The target was the REDY-like protein HapK, from Pseudomonadota: MTTVIVLFNLKPGVSVADYERFARETDLPIVNKLPSVNHFEVLRSTGLLGGGNAPFQYIEILRLKSLEALGNDVSSDTMKRVAAEFRKLADNPQFILTESVGAQQ

The starting binder was a nanobody of 117 residues: QVQLQESGGGLVQPGGSLRLSCAASGSDIRSNLVGWYRQAPGKQREPVAISLNGRYIYYAEPVKGRFTISRDNAQNKVYLQMNSLKPEDTAVYYCWLLRQTTFESSWGQGTQVTVSS

Here is the predicted structure of the unmutated complex.
Amino acid sequence: MTTVIVLFNLKPGVSVADYERFARETDLPIVNKLPSVNHFEVLRSTGLLGGGNAPFQYIEILRLKSLEALGNDVSSDTMKRVAAEFRKLADNPQFILTESVGAQQ
Amino acid sequence: QVQLQESGGGLVQPGGSLRLSCAASGSDIRSNLVGWYRQAPGKQREPVAISLNGRYIYYAEPVKGRFTISRDNAQNKVYLQMNSLKPEDTAVYYCWLLRQTTFESSWGQGTQVTVSS
Repeated sequence: MTTVIVLFNLKPGVSVADYERFARETDLPIVNKLPSVNHFEVLRSTGLLGGGNAPFQYIEILRLKSLEALGNDVSSDTMKRVAAEFRKLADNPQFILTESVGAQQ
Repeated sequence: QVQLQESGGGLVQPGGSLRLSCAASGSDIRSNLVGWYRQAPGKQREPVAISLNGRYIYYAEPVKGRFTISRDNAQNKVYLQMNSLKPEDTAVYYCWLLRQTTFESSWGQGTQVTVSS
């Protein structure tokens, strides 16, 4: 099972309120309904455990049912618009493909 | 801007072979998901074969053992070798690239493959 981890900060001038409205109203509902997606979360960093700022403001977790189905899902007109809006808000996001090390599921 | 150009389609008899080629520009295929999808008339586009930097390859069940995806990283090209072709393989074949740095999908214009006697 492939999990995509997305790490990013907001672009300069983008407010937390604007990004989080997009996340709650657009990104989360639409992406969670995609056939290739098991689960999609957006996490706001609240700081390092010992204090201080986390290296990324936001972490997204995208758990995929199948990687091969992703091509059609991300190519729809709807997802093109969602992705385009995300790119206006997120500063150079890092998309990391991962697999579980210890879980047999 | 990523550009993908397919070639190698055509008309072929059942049991024949074709080799599709996809030339990519604007992005290095080495670090991205690349693959082939196909769409028959009146049907949804479906994945055929996907490659990720040599770590794993997807093949649709109907094509396993008959089709082989490969890459030429130096020339920035992706290939699909199609053997033992059947009429049900008739479709437009699209080259696909997902750029991992932006999660953006790019498609070629497609190349027609027709398998008929």

The site on HapK ran along a helical stretch from Leu67 to Ser75 and on toward Arg87, beside the hydrophobic strand residues Val4, Leu62 and Phe95. The nanobody met the helical stretch mainly with its framework and CDR2, and reached the strands with CDR3. All structures and outcomes here were computed, not measured at the bench. Numbering is sequential along each chain, with no antibody scheme, and residues belong to the nanobody unless I assign them to the target.

The first mutant changed Asp28 to Pro and Ser105 to Gly, and the prediction placed it above the starting design. Position 28, in CDR1, had no lasting contact either way. In CDR3, Ser105 had grazed target Gly71, Val74 and Ser75, while glycine grazed target Val74, Ser75 and Lys80. Tyr37 stopped resting against target Asn72. Dropping a side chain may have eased the fit against the helix, though proline could also have helped by stiffening its loop. Both mutations were carried forward.

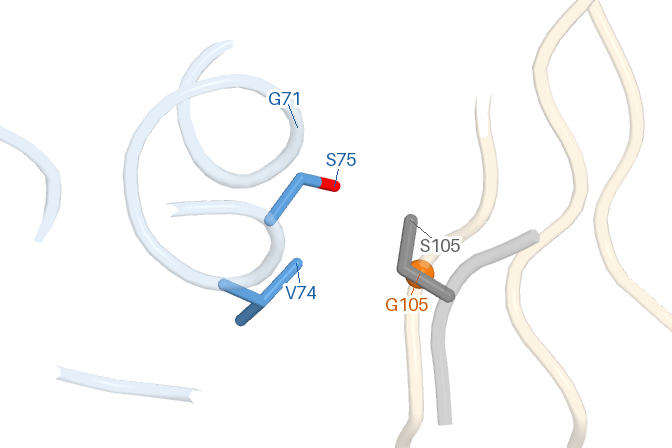
Ser105 to Gly, with the old side chain in gray, the new residue in orange, and target Gly71, Val74 and Ser75 in blue. Here and below, any dashes link polar atoms that lie close in one sampled model; the discussion ignores those that don't recur across predictions.

Next came Ile29 to Val with Gly54 to Pro. Honestly, in the prediction this mutant looked like a step backward. Neither position held a steady contact before or after, yet Tyr56 lost its packing against target Leu67 and its hydrogen bond to target Glu68. Proline restricts the backbone far more than glycine, so it may have reshaped CDR2.

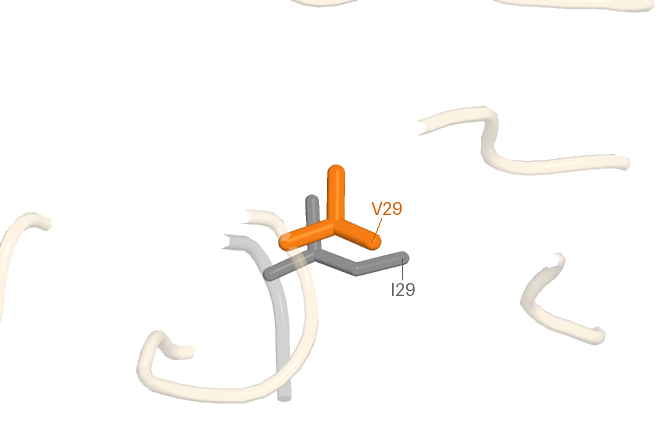
Ile29 to Val, with no target residue near enough to draw.

Then Phe103 went to Ile, and Gly105 back to Ser. According to the prediction, this mutant bound far worse than the best design so far. The Phe103 ring had nestled among target Val4, Leu62, Leu70, Val74 and Phe95, of which isoleucine kept only Phe95. Serine resumed its earlier light contacts, while Tyr37, Tyr56 and Trp107 each lost some hold on the helix. A shorter, branched side chain probably could not span this hydrophobic patch, although serine may have shared the blame.

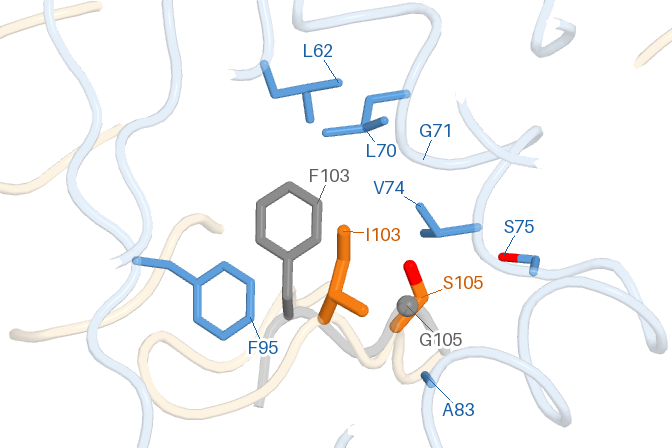
Phe103 to Ile and Gly105 to Ser, with target residues including Leu62, Leu70, Val74 and Phe95.

A note on Leu52 to Phe, Thr102 to Ser and Phe103 to Leu, made together: predicted binding went down. In CDR2, Phe52 packed against target Leu67 and Leu97, where leucine had only brushed the latter. Ser102 kept threonine's contact with target Arg87. But Leu103 held only target Phe95, Tyr56 lost its helix contacts, and Arg99 came near the like charge of target Arg87. The new packing apparently did not repay those losses.

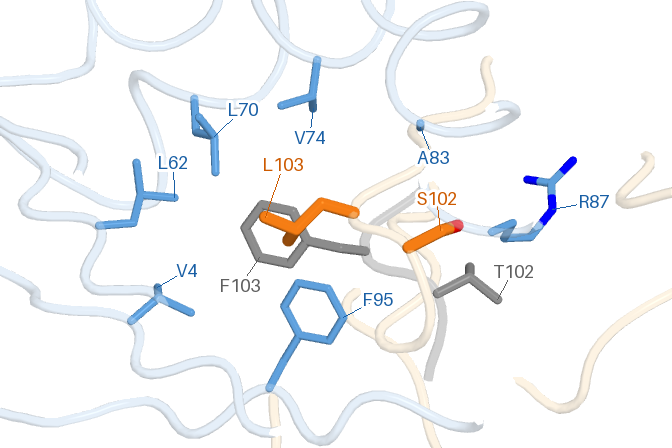
Phe103 to Leu and Thr102 to Ser, with target residues including Val4, Leu70, Arg87 and Phe95.

The mutant combining Arg30 to Ser, Leu52 to Gly and Gln100 to Arg was predicted to gain affinity. Position 30 had no stable contact in either form, Gly52 gave up a faint touch on target Leu97, and Arg100 skimmed target Phe95 as glutamine had. The contacts did not explain the gain. With all three mutations, this became the best design so far.

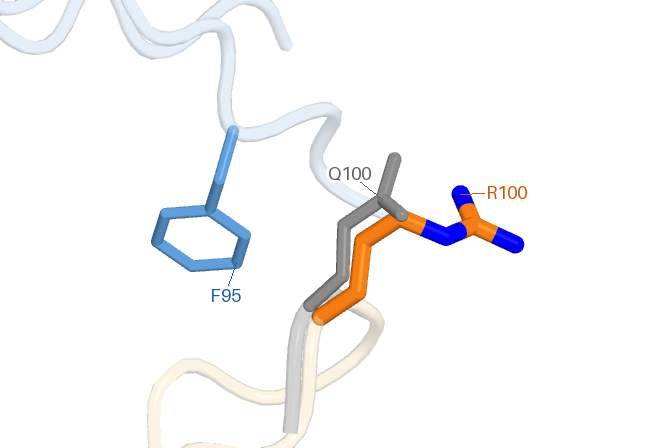
Gln100 to Arg, beside target Phe95.

What Pro28 to Thr and Thr101 to Ser did to predicted binding was essentially nothing. Position 28 still made no regular contact, and Ser101, like threonine, lay lightly against target Pro93 and Phe95. That suggested some tolerance at both places, but the mutations were not kept.

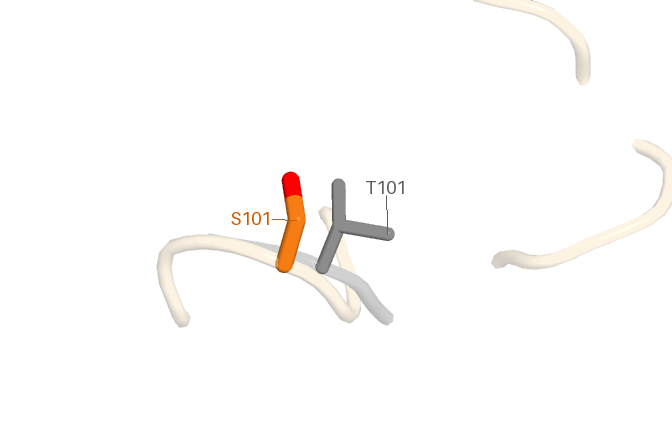
Thr101 to Ser, with no target residue within drawing distance.

For Tyr58 to Gly with Ser106 to Asn, the calculation placed the mutant far below the best design so far. Tyr58, in CDR2, had lain against target Glu68, which glycine hardly reached. Position 106 remained a glancing neighbor of target Ser75, but Glu104 lost its salt bridge to target Arg87. An aromatic ring can cover the carbon stem of a glutamate, and losing that cover, the bridge or both could have caused the drop.

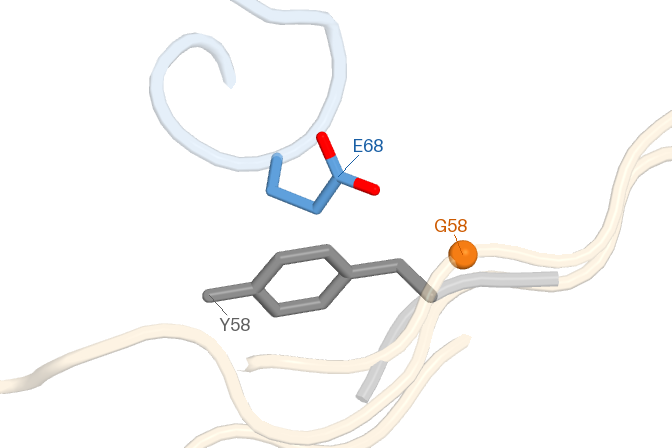
Tyr58 to Gly, beside target Glu68.

Another mutant paired Leu33 to Arg with Phe103 to Leu. Frankly, its computed binding looked like a long step backward. Leu33, in CDR1, had leaned on target Leu67, and Phe103 had filled the hydrophobic patch. The mutant could not be placed reliably on the target, so its new contacts were unknown. Putting a charge against a leucine and removing the ring were both plausible costs.

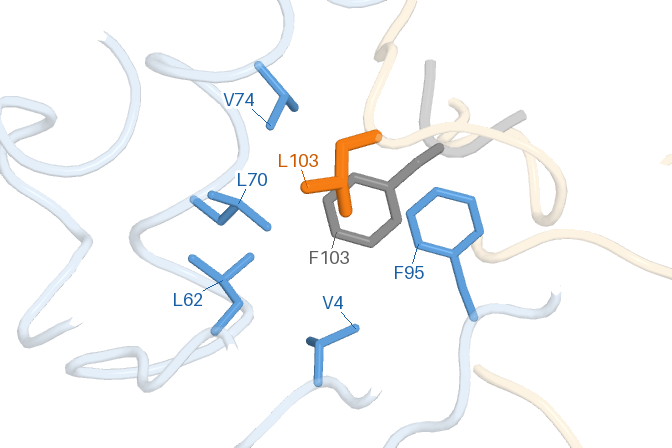
Phe103 to Leu, with target Val4, Leu62, Leu70, Val74 and Phe95.

Within CDR3, Leu98 went to Phe and Thr101 to Val. By the prediction, this mutant bound much worse than the best design so far. Leu98 had just reached target Leu70 and Val74, and phenylalanine pressed more firmly on the latter. Val101 kept the faint contacts with target Pro93 and Phe95. Meanwhile Phe103 lost target Val4, and Trp107 lost target Gly71 and Asn72. I would infer that the added bulk displaced its neighbors.

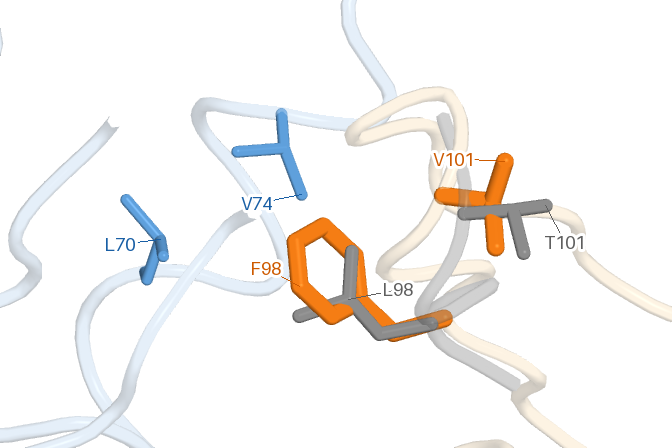
Leu98 to Phe and Thr101 to Val, with target Leu70 and Val74.

As for Thr102 to Tyr, Phe103 to Leu and Glu104 to Trp, predicted binding fell sharply. Tyr102 added target Pro93 to the existing contact with target Arg87, but Leu103 retained only target Leu70 and Phe95. Trp104 traded the salt bridge for slight contact with target Lys80 and Arg87, and Arg99 drew near that same arginine. The hydrogen bond to target Ser75 passed from Trp96 to Trp107. Thinner packing and poorer charge pairing probably both mattered.

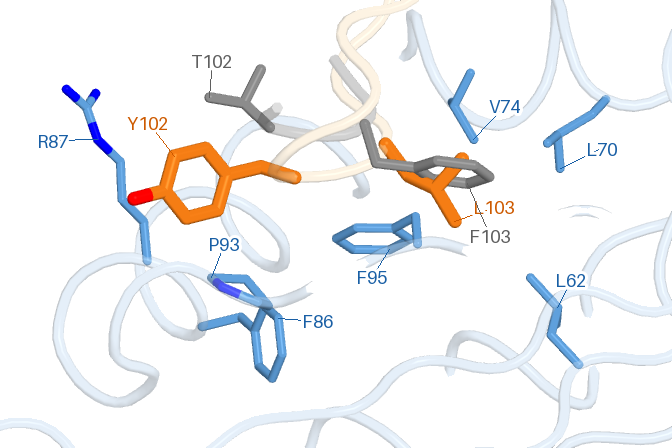
Phe103 to Leu and Thr102 to Tyr, with target residues including Leu70, Arg87, Pro93 and Phe95.

The mutant carrying Tyr58 to Pro, Arg100 to Phe and Gly105 to Met was predicted to lose a great deal of affinity. Previously, Tyr58 had covered target Glu68, Arg100 had skimmed target Phe95, and Gly105 had sat by target Val74, Ser75 and Lys80. No trustworthy arrangement of the complex emerged. Proline may have distorted CDR2, or methionine may have crowded the helix.

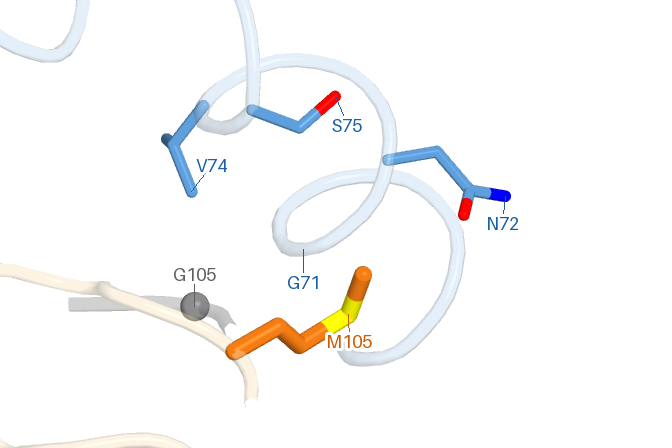
Gly105 to Met, with target Gly71, Asn72, Val74 and Ser75.

What Tyr58 to His, Trp96 to Asp and Arg100 to Trp did to modelled binding was reduce it greatly. Trp96 had lain on target Gly71 and hydrogen-bonded to target Ser75, while the other two positions had met target Glu68 and Phe95. Again the mutant's placement was too uncertain to read. A helical glycine leaves a flat surface suited to a broad ring, so aspartate was plausibly a poor substitute, though it was not tested alone.

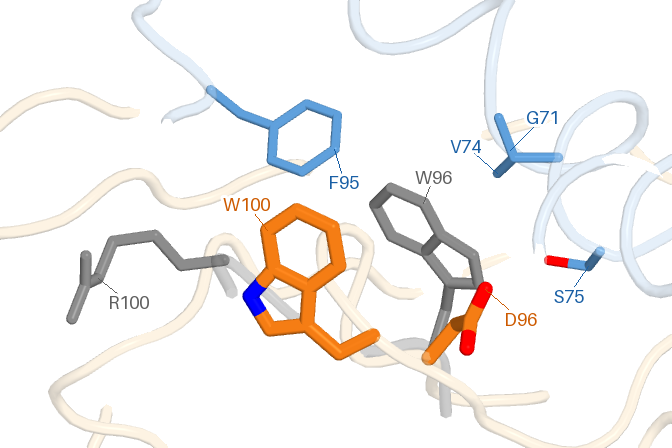
Arg100 to Trp and Trp96 to Asp, laid onto the earlier design's pose, with target Gly71, Val74, Ser75 and Phe95.

With Tyr56 to Glu, Glu104 to Leu and Gly105 to Asn, the prediction put the mutant far beneath the best design so far. Asn105 did more than glycine had, packing against target Val74 and hydrogen-bonding to target Ser75 and the backbone of target Gly71. However, Glu56 let go of target Leu67 and Glu68, perhaps through charge repulsion, and Leu104 exchanged the salt bridge for contact with target Ala83. Trp107 also lost packing while taking over the hydrogen bond from Trp96. New contacts, here and elsewhere, evidently did not compensate.

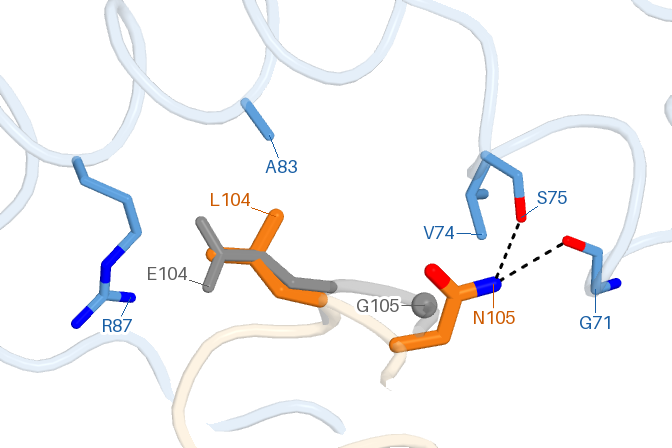
Gly105 to Asn and Glu104 to Leu, with target Gly71, Val74, Ser75, Ala83 and Arg87.

Then came Thr101 to Ile, Thr102 to Ile and Ser106 to Gly. Honestly, this looked like a large setback in predicted binding. Ile101 added a faint touch on target Asn92 to those on target Pro93 and Phe95, Ile102 stayed against target Arg87, and Gly106 still grazed target Ser75. Such similar contacts left the size of the loss unexplained.

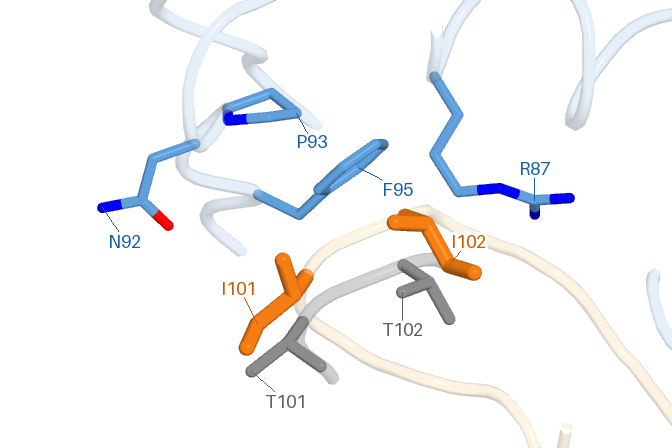
Thr102 to Ile and Thr101 to Ile, with target Arg87, Asn92, Pro93 and Phe95.

Tyr58 to Leu with Ser106 to Asn gave a mutant that, according to the prediction, bound worse than the best design so far. Leu58 settled on target Leu67 instead of target Glu68, and Asn106 stayed at the edge of target Ser75. Tyr56 gained target Leu97 but lost its hydrogen bond, and the Glu104 salt bridge disappeared again. The earlier Gly58 mutant also carried Asn106 and fell further, which suggested that hydrophobic bulk at position 58 was worth something.

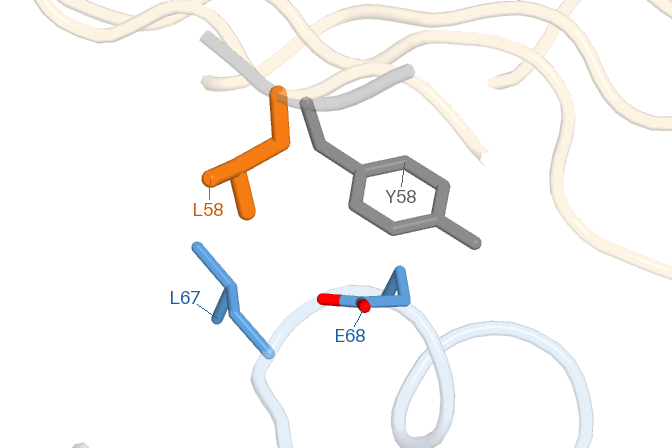
Tyr58 to Leu, with target Leu67 and Glu68.

A note on Leu33 to Val, Tyr58 to Ser and Gly105 to Lys: computed binding dropped steeply. There was no dependable structure from which to read new contacts. The mutations shortened the side chains that had met target Leu67 and Glu68, and put a long positive one where glycine had bordered target Val74, Ser75 and Lys80. Any of these might have hurt.

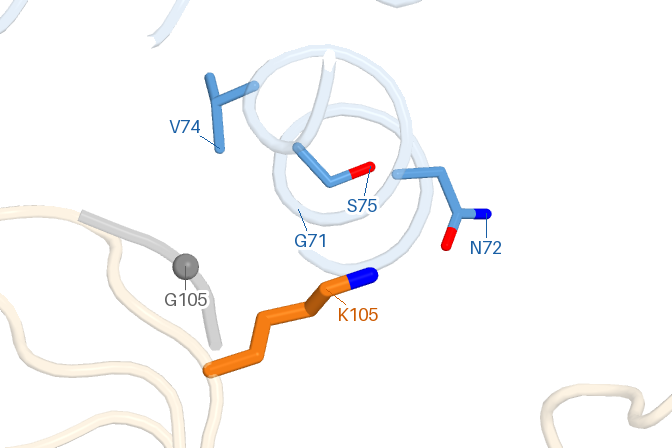
Gly105 to Lys, with target Gly71, Asn72, Val74 and Ser75.

The mutant with Tyr58 to Asn and Ser106 to His was predicted to lose much of its affinity. Asn58 kept contact with target Glu68 and even added a hydrogen bond to it. His106 drifted off target Ser75, to which Trp107 gained a hydrogen bond. These contacts did not account for the loss, although a small amide may simply have been no match for a broad ring.

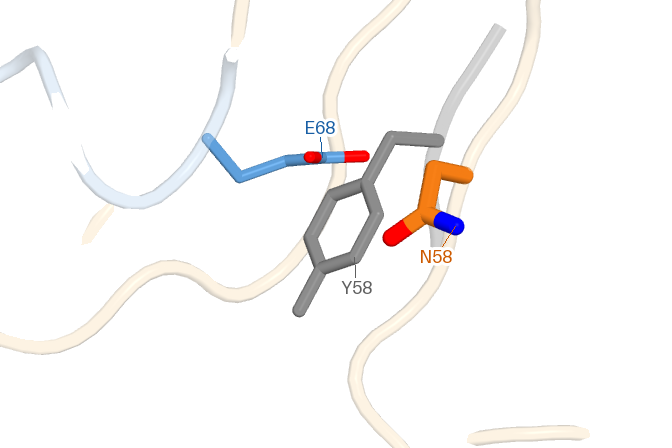
Tyr58 to Asn, beside target Glu68.

What Leu98 to Ala and Phe103 to Leu did to expected binding was weaken it severely. Ala98 lost the light contacts with target Leu70 and Val74. Leu103 held target Leu70 and Phe95 but no longer packed against target Val4, Leu62 or Val74. Shrinking both side chains probably left the hydrophobic patch underfilled.

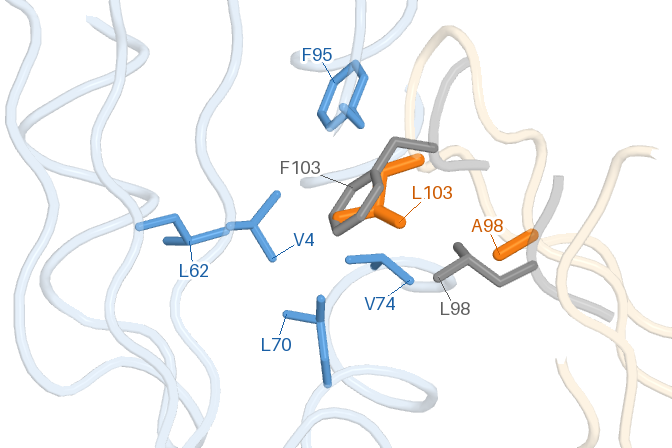
Phe103 to Leu and Leu98 to Ala, with target Val4, Leu62, Leu70, Val74 and Phe95.

In CDR1, Ser31 went to Thr and Asn32 to Asp, and the calculation placed this mutant above the best design so far. Neither position had a persistent target contact before or after, but Leu98 now packed against target Val74. An indirect effect on the seating of CDR3 was possible, though the contacts could not establish it. Both mutations were kept.

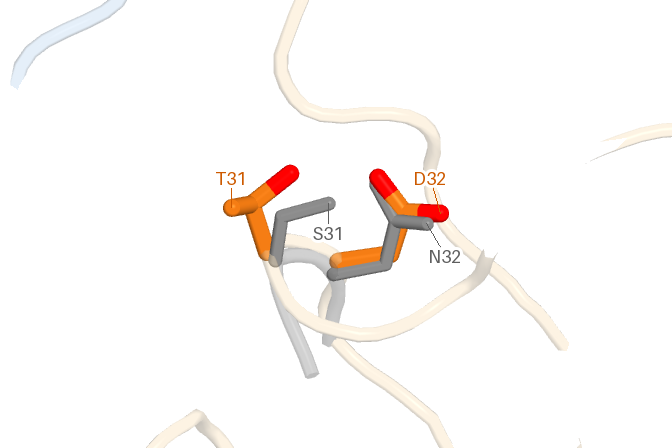
Ser31 to Thr and Asn32 to Asp, with no target residue close enough to show.

That mutant was the best design overall, with a confidently modelled interface and predicted binding far better than at the start. It carried Asp28 to Pro, Arg30 to Ser, Ser31 to Thr, Asn32 to Asp, Leu52 to Gly, Gln100 to Arg and Ser105 to Gly.

Its sequence was: QVQLQESGGGLVQPGGSLRLSCAASGSPISTDLVGWYRQAPGKQREPVAISGNGRYIYYAEPVKGRFTISRDNAQNKVYLQMNSLKPEDTAVYYCWLLRRTTFEGSWGQGTQVTVSS

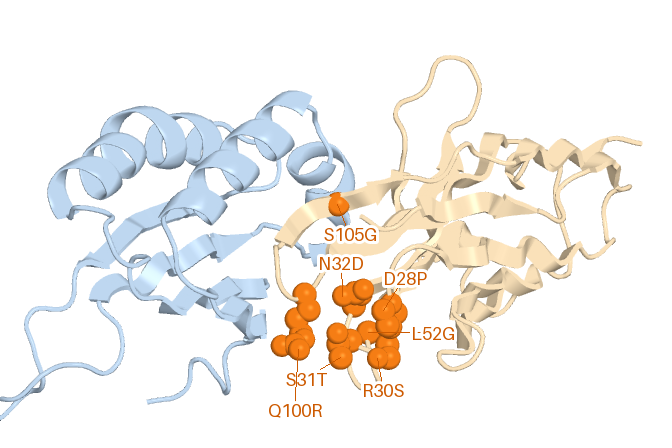
The whole final complex, with the target in pale blue, the binder in pale orange and the side chains that differ from the start as orange spheres.

So what did HapK want from a binder? Mutations always came in groups, so the lessons for single positions are inferences. In CDR3, the predictions favored an aromatic Phe103 spanning target Val4, Leu62, Leu70, Val74 and Phe95, with a medium-sized hydrophobic Leu98 alongside. At target Arg87 they favored a compact Thr102 and a negatively charged Glu104. Along the helix they favored broad rings, with Trp96 and Trp107 over target Gly71 and Ser75, Tyr56 and Tyr58 at target Glu68, and a nonpolar Leu33 against target Leu67. Framework Tyr37, Arg45 and Pro47, together with Ile50, completed the interface, though like Trp107 they were never varied.

The predictions went against mutants that put an aliphatic residue at 103, replaced Tyr58, removed the charge at 104 or gave Gly105 a side chain, even when new hydrogen bonds appeared. They favored keeping the aromatic contacts and the salt bridge intact, and making changes in CDR1 and around the rim, at positions that touched the target lightly or not at all.